# Shaping a minibinder against a PIN domain protein

The target is a PIN domain-containing protein from Candidatus Curtissbacteria. Its binding site is a small nonpolar patch, formed mainly by helices and ringed by charged side chains. All structures and binding effects here are computed; none come from measurements.

Target sequence, possibly one domain of the protein: MLAFIDASVILAALGSKSGGSSQVLKLIKKRKFDGVTSQAVIEEVSRNAHKIKIAESEVSRLISISSLKVISAPASEEVEEYLDITAAKDAHVVASAIQSKAKVVITLDKKHLLSGKIKGLGILTPGEFLKNL

Starting binder, 89 residues: GLEDINEFAEEVYDEIRDILESGDYDADTRDEVLDAIDLEILYFQIIINRIGDGEIEATGLTVDEAEENLPVFRRHLRYLQRLRRRLQQ

In silico complex, binder last:
């Protein structure tokens, strides 16, 4: 099973080694399931980490050790397909999740993605995902 | 340092206060404020967790500063969580 990992999960994992977000990344590292994210998500993580004084090296290290697959950012026209059903700043997540054929997006910010009712794509928090694993 | 942490919090609080006092904001503005609140929550959560994990040097604080201000950081976190709930109603 393939899960798409949102920026909120990666950011939360930087803040706590014991939380559900960190557990999700640890399970991907252990190959309990496959994880994917996009370059657009990584750029979002980097921008937000900078605002909260987290060193870029910490971000790079977390991505490197997580064994996440990193795909290209989605094309603008692919993002535009989802602007009517999700917040504009989150449309790239939905586009990338579908493009990668992920079955679920794991996110701490479901309400920004809740307006996106995409058949065949689950949207779960780390806690919800871990509970059903 | 400590001065930077306090300044960061004050900027976000001023922004939130202005919006809440207006009472007349659209959904896009509310979502922008919620995003700012979520980032601030993460900021304080990281500092609190690093102090609790003994990784105080990563916060830019001395041990004495961390111990003295941990209750203040927890108060900021609780206040932000309360504001988040109010804006979601």
């Amino acid at each position: 099973m393939l899960a798409f990992i949102d920026a909120s999960v990666i950011l939360a994992a930087l803040g706590s080694k014991s939380g559900g977000s960190s557990q999700v990344l640890k399970l991907i590292k252990k190959r309990k399931f496959d994880g994917v994210t996009s370059q657009a998500v990584i750029e979002e993580v980097s921008r937000n980490a900078h605002k909260i004084k987290i060193a870029e090296s910490e971000v790079s290290r977390l991505i490197s050790i997580s064994s996440l697959k990193v795909i290209s950012a989605p094309a603008s026209e692919e993002v535009e397909e989802y602007l009517d059903i999700t917040a504009a700043k989150d449309a790239h997540v939905v586009a990338s999740a579908i493009q990668s054929k992920a079955k679920v997006v794991i996110t701490l910010d479901k309400k920004h993605l809740l307006s996106g009712k995409i058949k065949g794509l689950g949207i779960l928090t780390p806690g919800e995902f871990l509970k059903n694993l | 340092g400590l001065e930077d942490i306090n300044e960061f919090a004050e900027e976000v609080y001023d922004e939130i206060r202005d919006i809440l006092e207006s009472g007349d904001y659209d959904a896009d503005t509310r979502d922008e404020v919620l995003d700012a609140i979520d980032l601030e929550i993460l900021y304080f959560q990281i500092i609190i967790n690093r102090i609790g994990d003994g990784e105080i040097e990563a916060t830019g604080l001395t041990v004495d500063e961390a111990e003295e201000n941990l209750p203040v950081f927890r108060r900021h976190l609780r206040y932000l969580q309360r504001l988040r709930r109010r804006l979601q109603q």

The binder's second helix lies across target L11, G15 and I52, with its first helix and the loop after the second alongside. Every edit is to the binder, and each variant is made from, and compared with, the best design so far.

## The second helix and its neighbours

Do L42S, E55A and Q88L confer improved predicted recognition of the target? L42 rests against target L11 and I52, loop residue E55 forms a salt bridge with target K17, and Q88 grazes target K111.

Result: No, predicted recognition worsens, and no reliable binding arrangement emerges. Serine gives up nonpolar bulk and alanine gives up a charge, so either could be responsible.

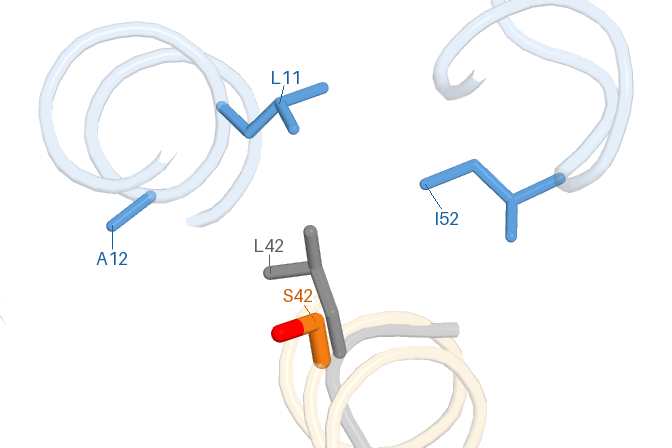
L42S laid onto the earlier design's pose near target L11, A12 and I52, with the old side chain gray, the new one orange and target residues blue. Each close-up shows one of several predicted models, with close polar atoms joined by dashes; a bond that most other predictions lack is treated as absent in the text.

Do D14E, L42Q and Q45P impair predicted binding? Of the original residues, only L42 holds a steady contact, with target L11 and I52.

Result: Yes, predicted binding is impaired, and the binder's placement is uncertain. Glutamine brings a polar amide to a greasy patch, while proline may disrupt the second helix.

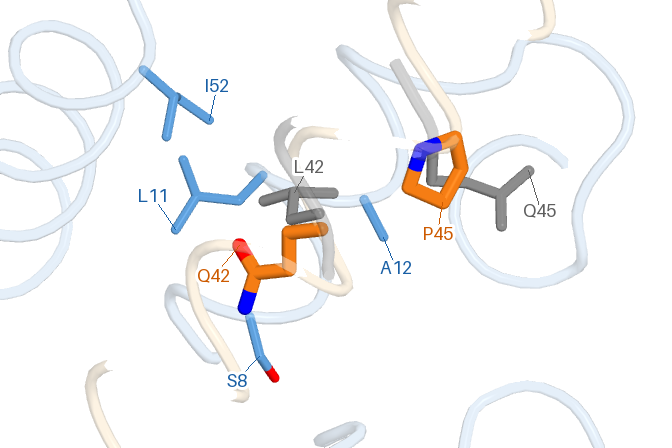
L42Q and Q45P laid onto the earlier pose, near target L11, A12 and I52.

True or false: D35S, L39N and I46M change predicted binding very little. D35 pairs with target K89 but sits near the like charge of target D109. L39 touches target N48, K51 and I52, and I46 meets target G15 and I54.

Result: False; predicted binding deteriorates, leaving no trustworthy pose. Changing three contacts along one helix may remove too much support.

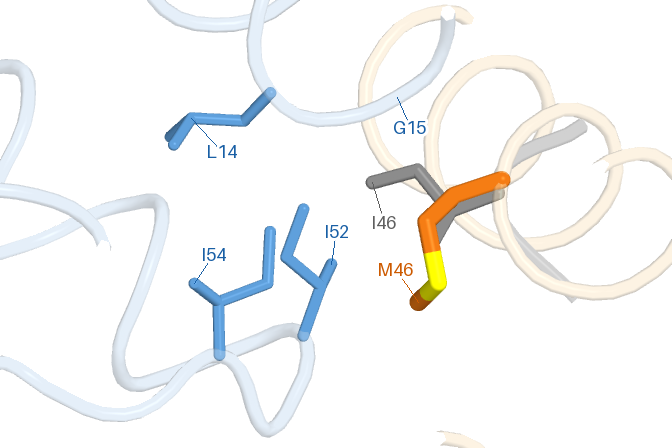
I46M laid onto the earlier pose, near target G15, I52 and I54.

Would F8M, D35I and R84W strengthen the modelled grip? F8, on the first helix, leans on target I52. D35 pairs with target K89, and R84, on the third helix, brushes target D109.

Result: No, the modelled grip weakens, and the binder finds no convincing position. Losing the aromatic ring or the salt bridge could each contribute.

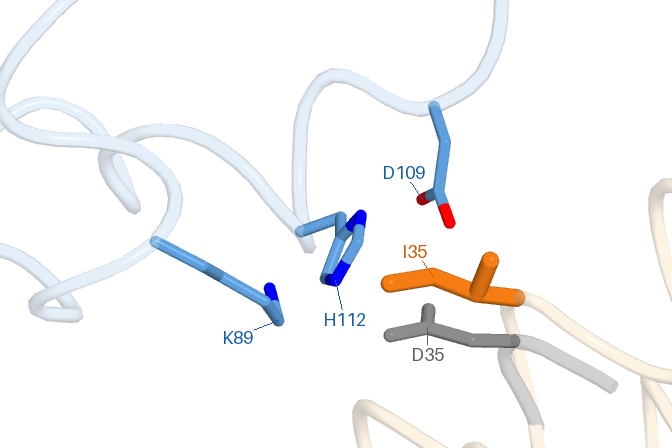
D35I beside target K89, D109 and H112.

Is the D35Y, Y43L, G60Y variant a weaker or stronger predicted partner? D35 lies between target K89 and D109, Y43 touches target I52, and G60, in the loop, has no lasting contact.

Result: Stronger, the prediction suggests, and all three edits are carried forward. Y35 lies against target K89, D109 and H112, while L43 meets target N48 and I52. Y60 rests on target K53 and A55, and its backbone hydrogen-bonds to that of K53.

The pose shifts too: binder G1 and I5 reach target K53, while binder L39 and L42 leave target I52. The tyrosines plausibly widen the interface, and replacing D35 may relieve repulsion from target D109, but no edit can be credited alone.

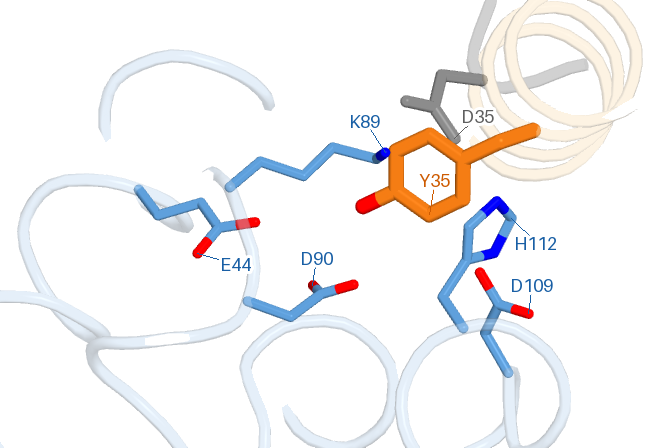
D35Y among target K89, D109 and H112.

## The loop and the nonpolar contacts

Do the loop edits E55D and A58D improve predicted recognition? E55 pairs with target K17. Binder A58 touches target E58 and shares a backbone hydrogen bond with target A55.

Result: No, predicted recognition declines. D55 only skims target K17, and D58 keeps the backbone bond but places a negative charge beside target E58. Aspartate seems too short for the salt bridge at one position and electrostatically unwelcome at the other.

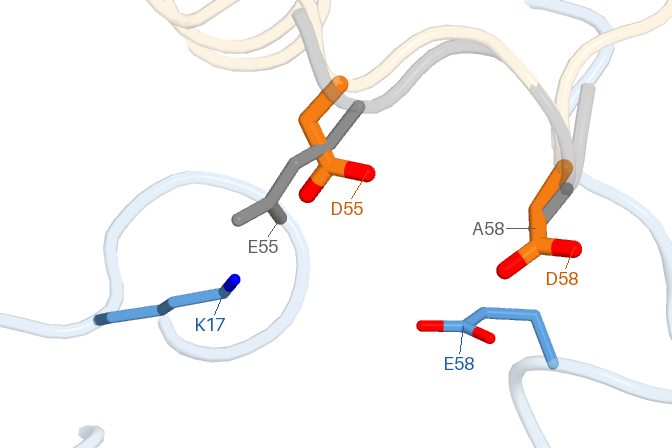
A58D and E55D with target K17 and E58.

Do L42V, E55R and L61F impair predicted binding? L42 now sits against target L11 and A12, E55 pairs with target K17, and L61 touches target K53.

Result: Yes, predicted binding is greatly impaired, with no dependable pose. Valine has less reach than leucine and suits helices less well, and arginine would confront target K17 with another positive charge. Both may matter.

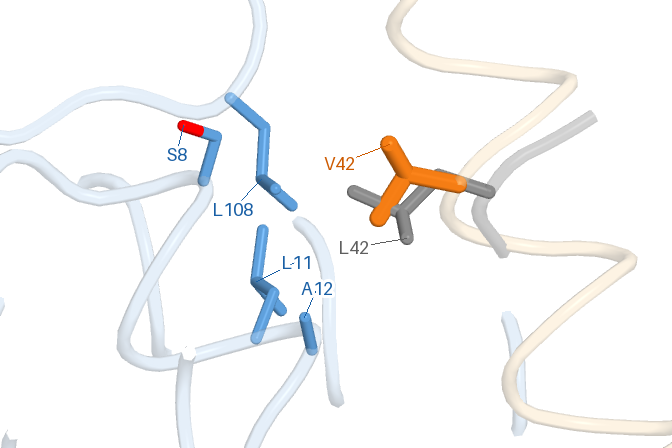
L42V near target S8, L11 and A12.

True or false: D4W, I46T and A58L leave predicted binding much the same. D4 forms a salt bridge with target K53, and I46 nestles among target L11, L14, G15 and I52. A58 touches target E58 and bonds to the backbone of target A55.

Result: False; predicted binding deteriorates, and the arrangement is unresolved. Threonine is branched like isoleucine but smaller and more polar, probably a poor match for this hollow. The lost salt bridge may add to the cost.

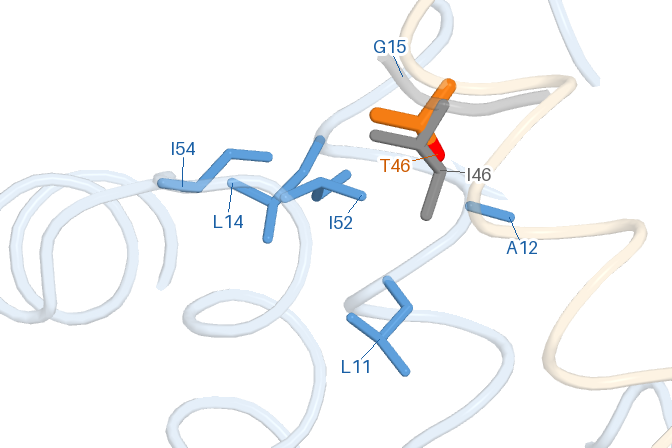
I46T among target L11, L14, G15 and I52.

Would F8E, L39T and I47F tighten the modelled grip? F8 now lies against target K51, L39 against target N48, and I47 against target I52.

Result: No, the modelled grip loosens, without a clear docking position. Glutamate could in principle pair with target K51, but it gives up the ring's broad surface, and the other edits cloud any explanation.

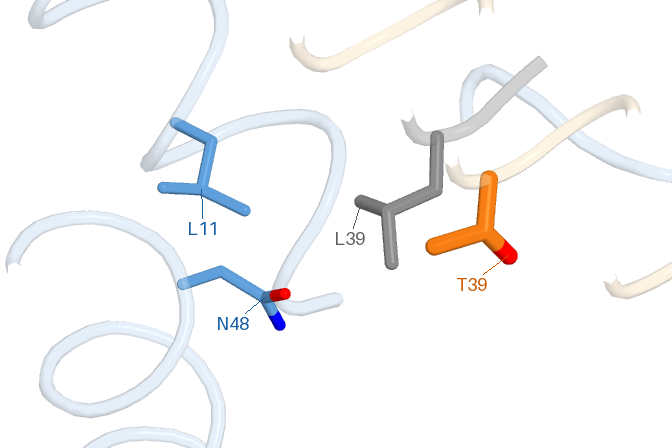
L39T beside target L11 and N48.

Is the L2E, L43Y, I47F variant a weaker or stronger predicted partner? L2 grazes target K53, L43 touches target N48 and I52, and I47 also meets that isoleucine.

Result: Much weaker, by prediction, and no credible pose appears. Two aromatic rings a helical turn apart may crowd target I52, even though the starting pose accommodated Y43.

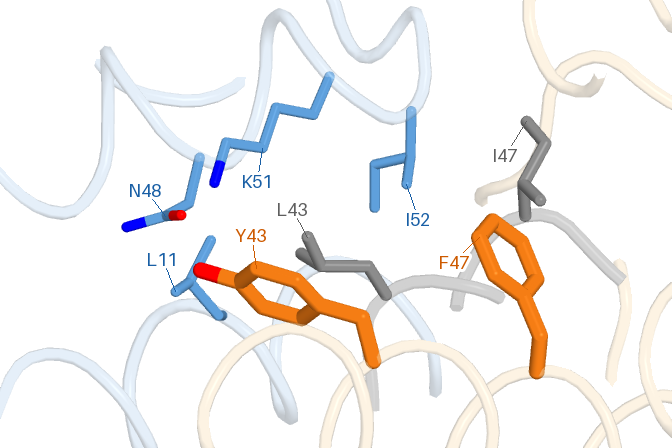
L43Y and I47F around target N48, K51 and I52.

## The polar flanks

Do L39R and L61Y confer improved predicted recognition? L39 rests on target N48, and L61, in the loop, on target K53.

Result: Yes, predicted recognition improves greatly, and both edits are kept. R39 still lies against target N48, now hydrogen-bonds to it, and forms salt bridges with target E44 and D109. Y61 has no steady contact here, and binder G1 and N49 lose their hydrogen bonds to the target.

Arginine is the likelier source of the gain, though it is not tested alone. Its long stem can stand in for leucine while its positive tip reaches acids that leucine cannot use.

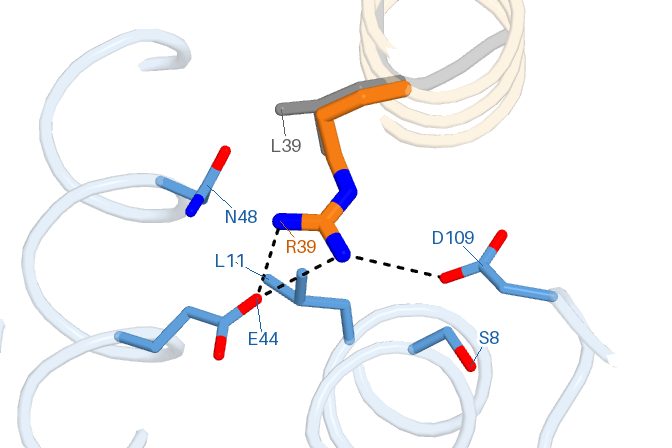
L39R with target E44, N48 and D109.

Do E10R, N49Q and E67R impair predicted binding? N49, on the second helix, only brushes target G15 and S16. E10 and E67, on the other helices, make no lasting contact.

Result: No, they improve predicted binding, and all three are carried forward. Q49 settles against target G15 and S16, perhaps thanks to its extra length. Neither arginine touches the target steadily, so the contacts cannot explain any part they play.

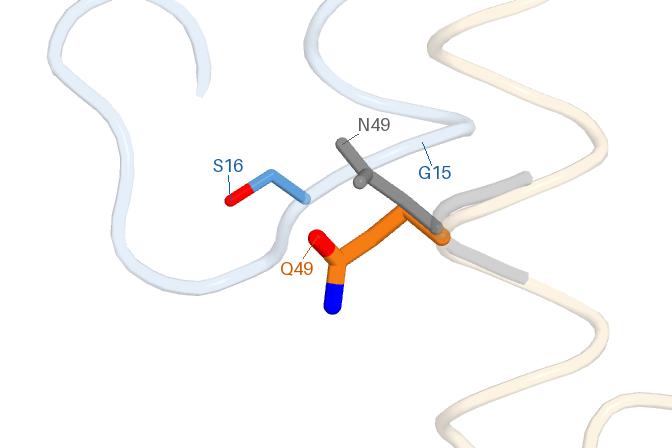
N49Q beside target G15 and S16.

## Around target I52 and G15

True or false: L43M and R50P make little difference to predicted binding. L43 meets target N48 and I52. R50 hydrogen-bonds to the backbone of target L14, lies against target G15 and I54, and pairs with target E58.

Result: False; predicted binding deteriorates sharply, and the pose becomes uncertain. Proline cannot supply arginine's polar bonds and may bend the helix, making it the main suspect.

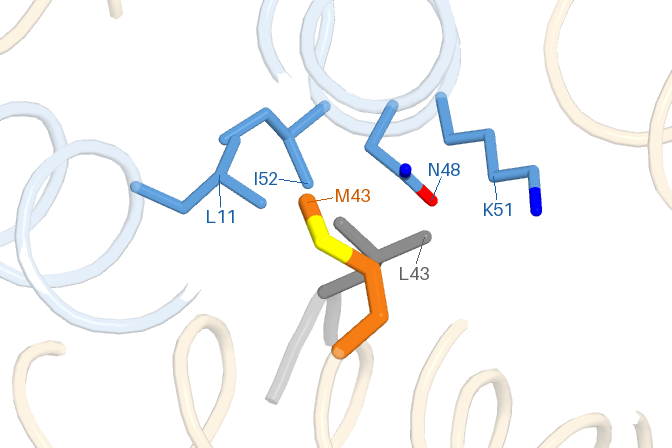
L43M near target N48, K51 and I52.

Would F8L and L43M strengthen the modelled grip? F8 leans on target K51, and L43 on target N48 and I52.

Result: No, the modelled grip weakens. L8 still touches target K51, and M43 keeps leucine's partners while adding target L11. The contacts do not explain the decline, though methionine's flexibility or the missing ring could play a part.

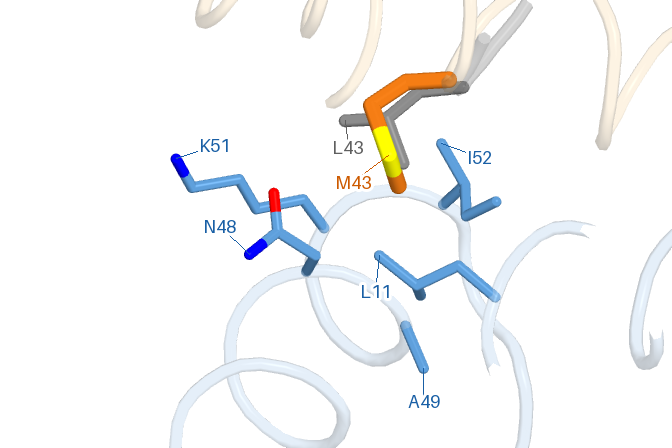
L43M with target L11, N48 and I52.

Is the L2I, L43V, E55K variant a weaker or stronger predicted partner? L2 skims target K53, and L43 touches target N48 and I52. E55 pairs with target K17, though it is also near target E58.

Result: Far weaker, according to the prediction. I2 has no steady contact, V43 keeps leucine's partners, and K55 faces the like charge of target K17. Binder E40 gains a salt bridge to target K51, but R39 loses its hydrogen bond to target N48, and both loop tyrosines lose contacts. The charge reversal is a plausible cause, possibly compounded by valine's smaller size.

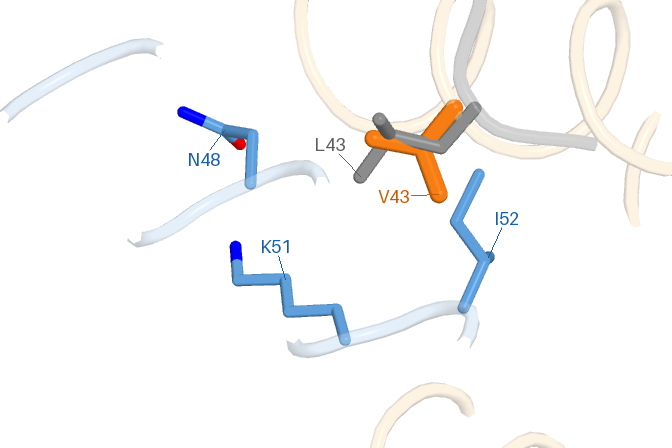
L43V near target N48, K51 and I52.

Do L43K, I46Q and R50E improve predicted recognition? L43 touches target N48 and I52, I46 sits among target L11, A12, G15 and I52, and R50 bonds to target L14 and E58.

Result: No, predicted recognition worsens greatly, with no reliable placement. Polar groups replace two nonpolar contacts, and E50 would be expected to repel target E58.

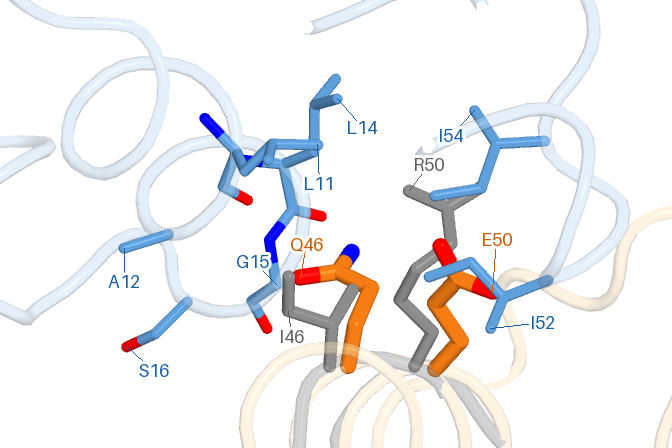
I46Q and R50E laid onto the earlier pose, near target L11, L14, G15 and I52.

Do I46A and D53S impair predicted binding? I46 fills the space by target L11, A12, G15 and I52, while binder D53 just grazes target G15.

Result: Yes, predicted binding suffers badly, and the binder has no well-defined position. Since D53 makes so little contact, the gap left by alanine is the likelier cause.

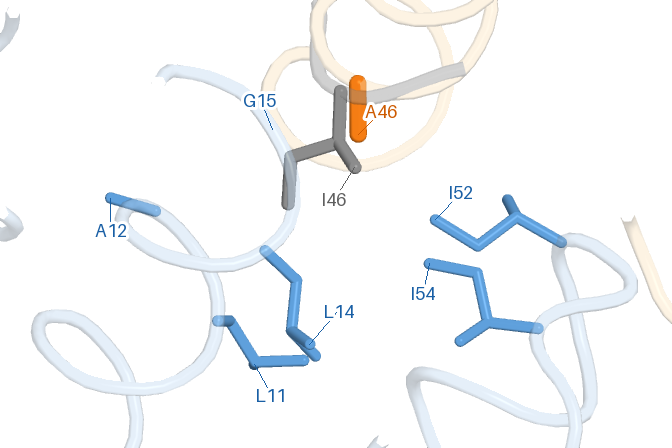
I46A among target L11, A12, G15 and I52.

True or false: F8Y, I46M and E57L hardly alter predicted binding. F8 touches target K51, I46 occupies its nonpolar hollow, and loop residue E57 sits near the like charge of target E58.

Result: False; predicted binding falls steeply. Y8 adds a hydrogen bond to target K51, M46 trades target A12 for L14, and L57 reaches target I54. Meanwhile, binder Y60 leaves target A55 and Y61 leaves target K53. Methionine may fit less snugly, or the loop may be disturbed, but the contacts do not settle it.

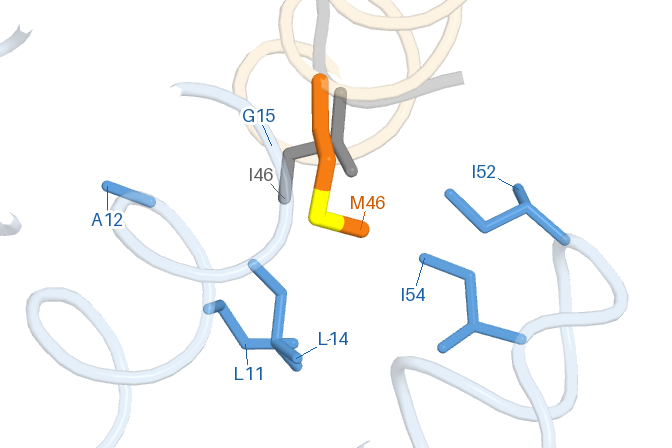
I46M among target L11, L14, G15 and I52.

## The whole interface

The best design overall carries E10R, D35Y, L39R, Y43L, N49Q, G60Y, L61Y and E67R. It is predicted to bind far better than the start, with a confidently modelled interface.

Final binder: GLEDINEFAREVYDEIRDILESGDYDADTRDEVLYAIDREILLFQIIIQRIGDGEIEATYYTVDEARENLPVFRRHLRYLQRLRRRLQQ

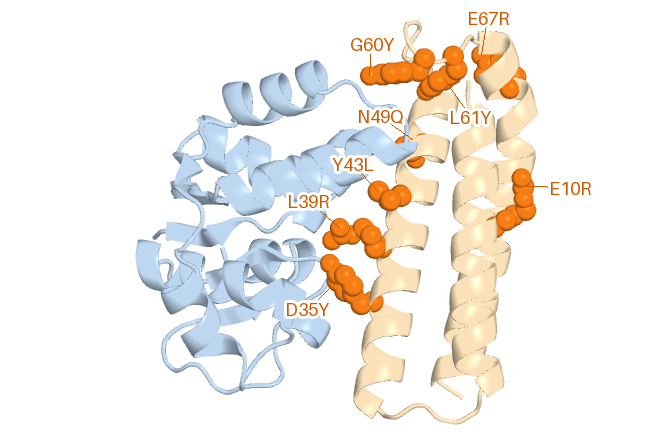
The final complex, with the target pale blue, the binder pale orange and side chains that differ from the start as orange spheres.

## What this target wants

The predictions favor a helix with an aliphatic centre. Binder L42, L43, I46 and I47 cover the patch around target L11, A12, G15 and I52, with I5 and F8 supporting from the first helix.

Around that centre, they favor long side chains matched to the target's charges: binder R39 for target E44 and D109, R50 for E58, E55 for K17, and D4 for K53. Binder Q49 suits target G15 and S16. At the edges, tyrosines provide broad surfaces, with binder Y35 against target K89 and H112, and Y60 and Y61 against target K53.

Because edits come in groups, these preferences remain inferences. The predictions argue against small or polar residues at binder positions 42 and 46, methionine at 43 or 46, added aromatic bulk at 47, and proline in the second helix. They also discourage shortening E55, reversing the charge at 50 or 55, and adding an acid at 58.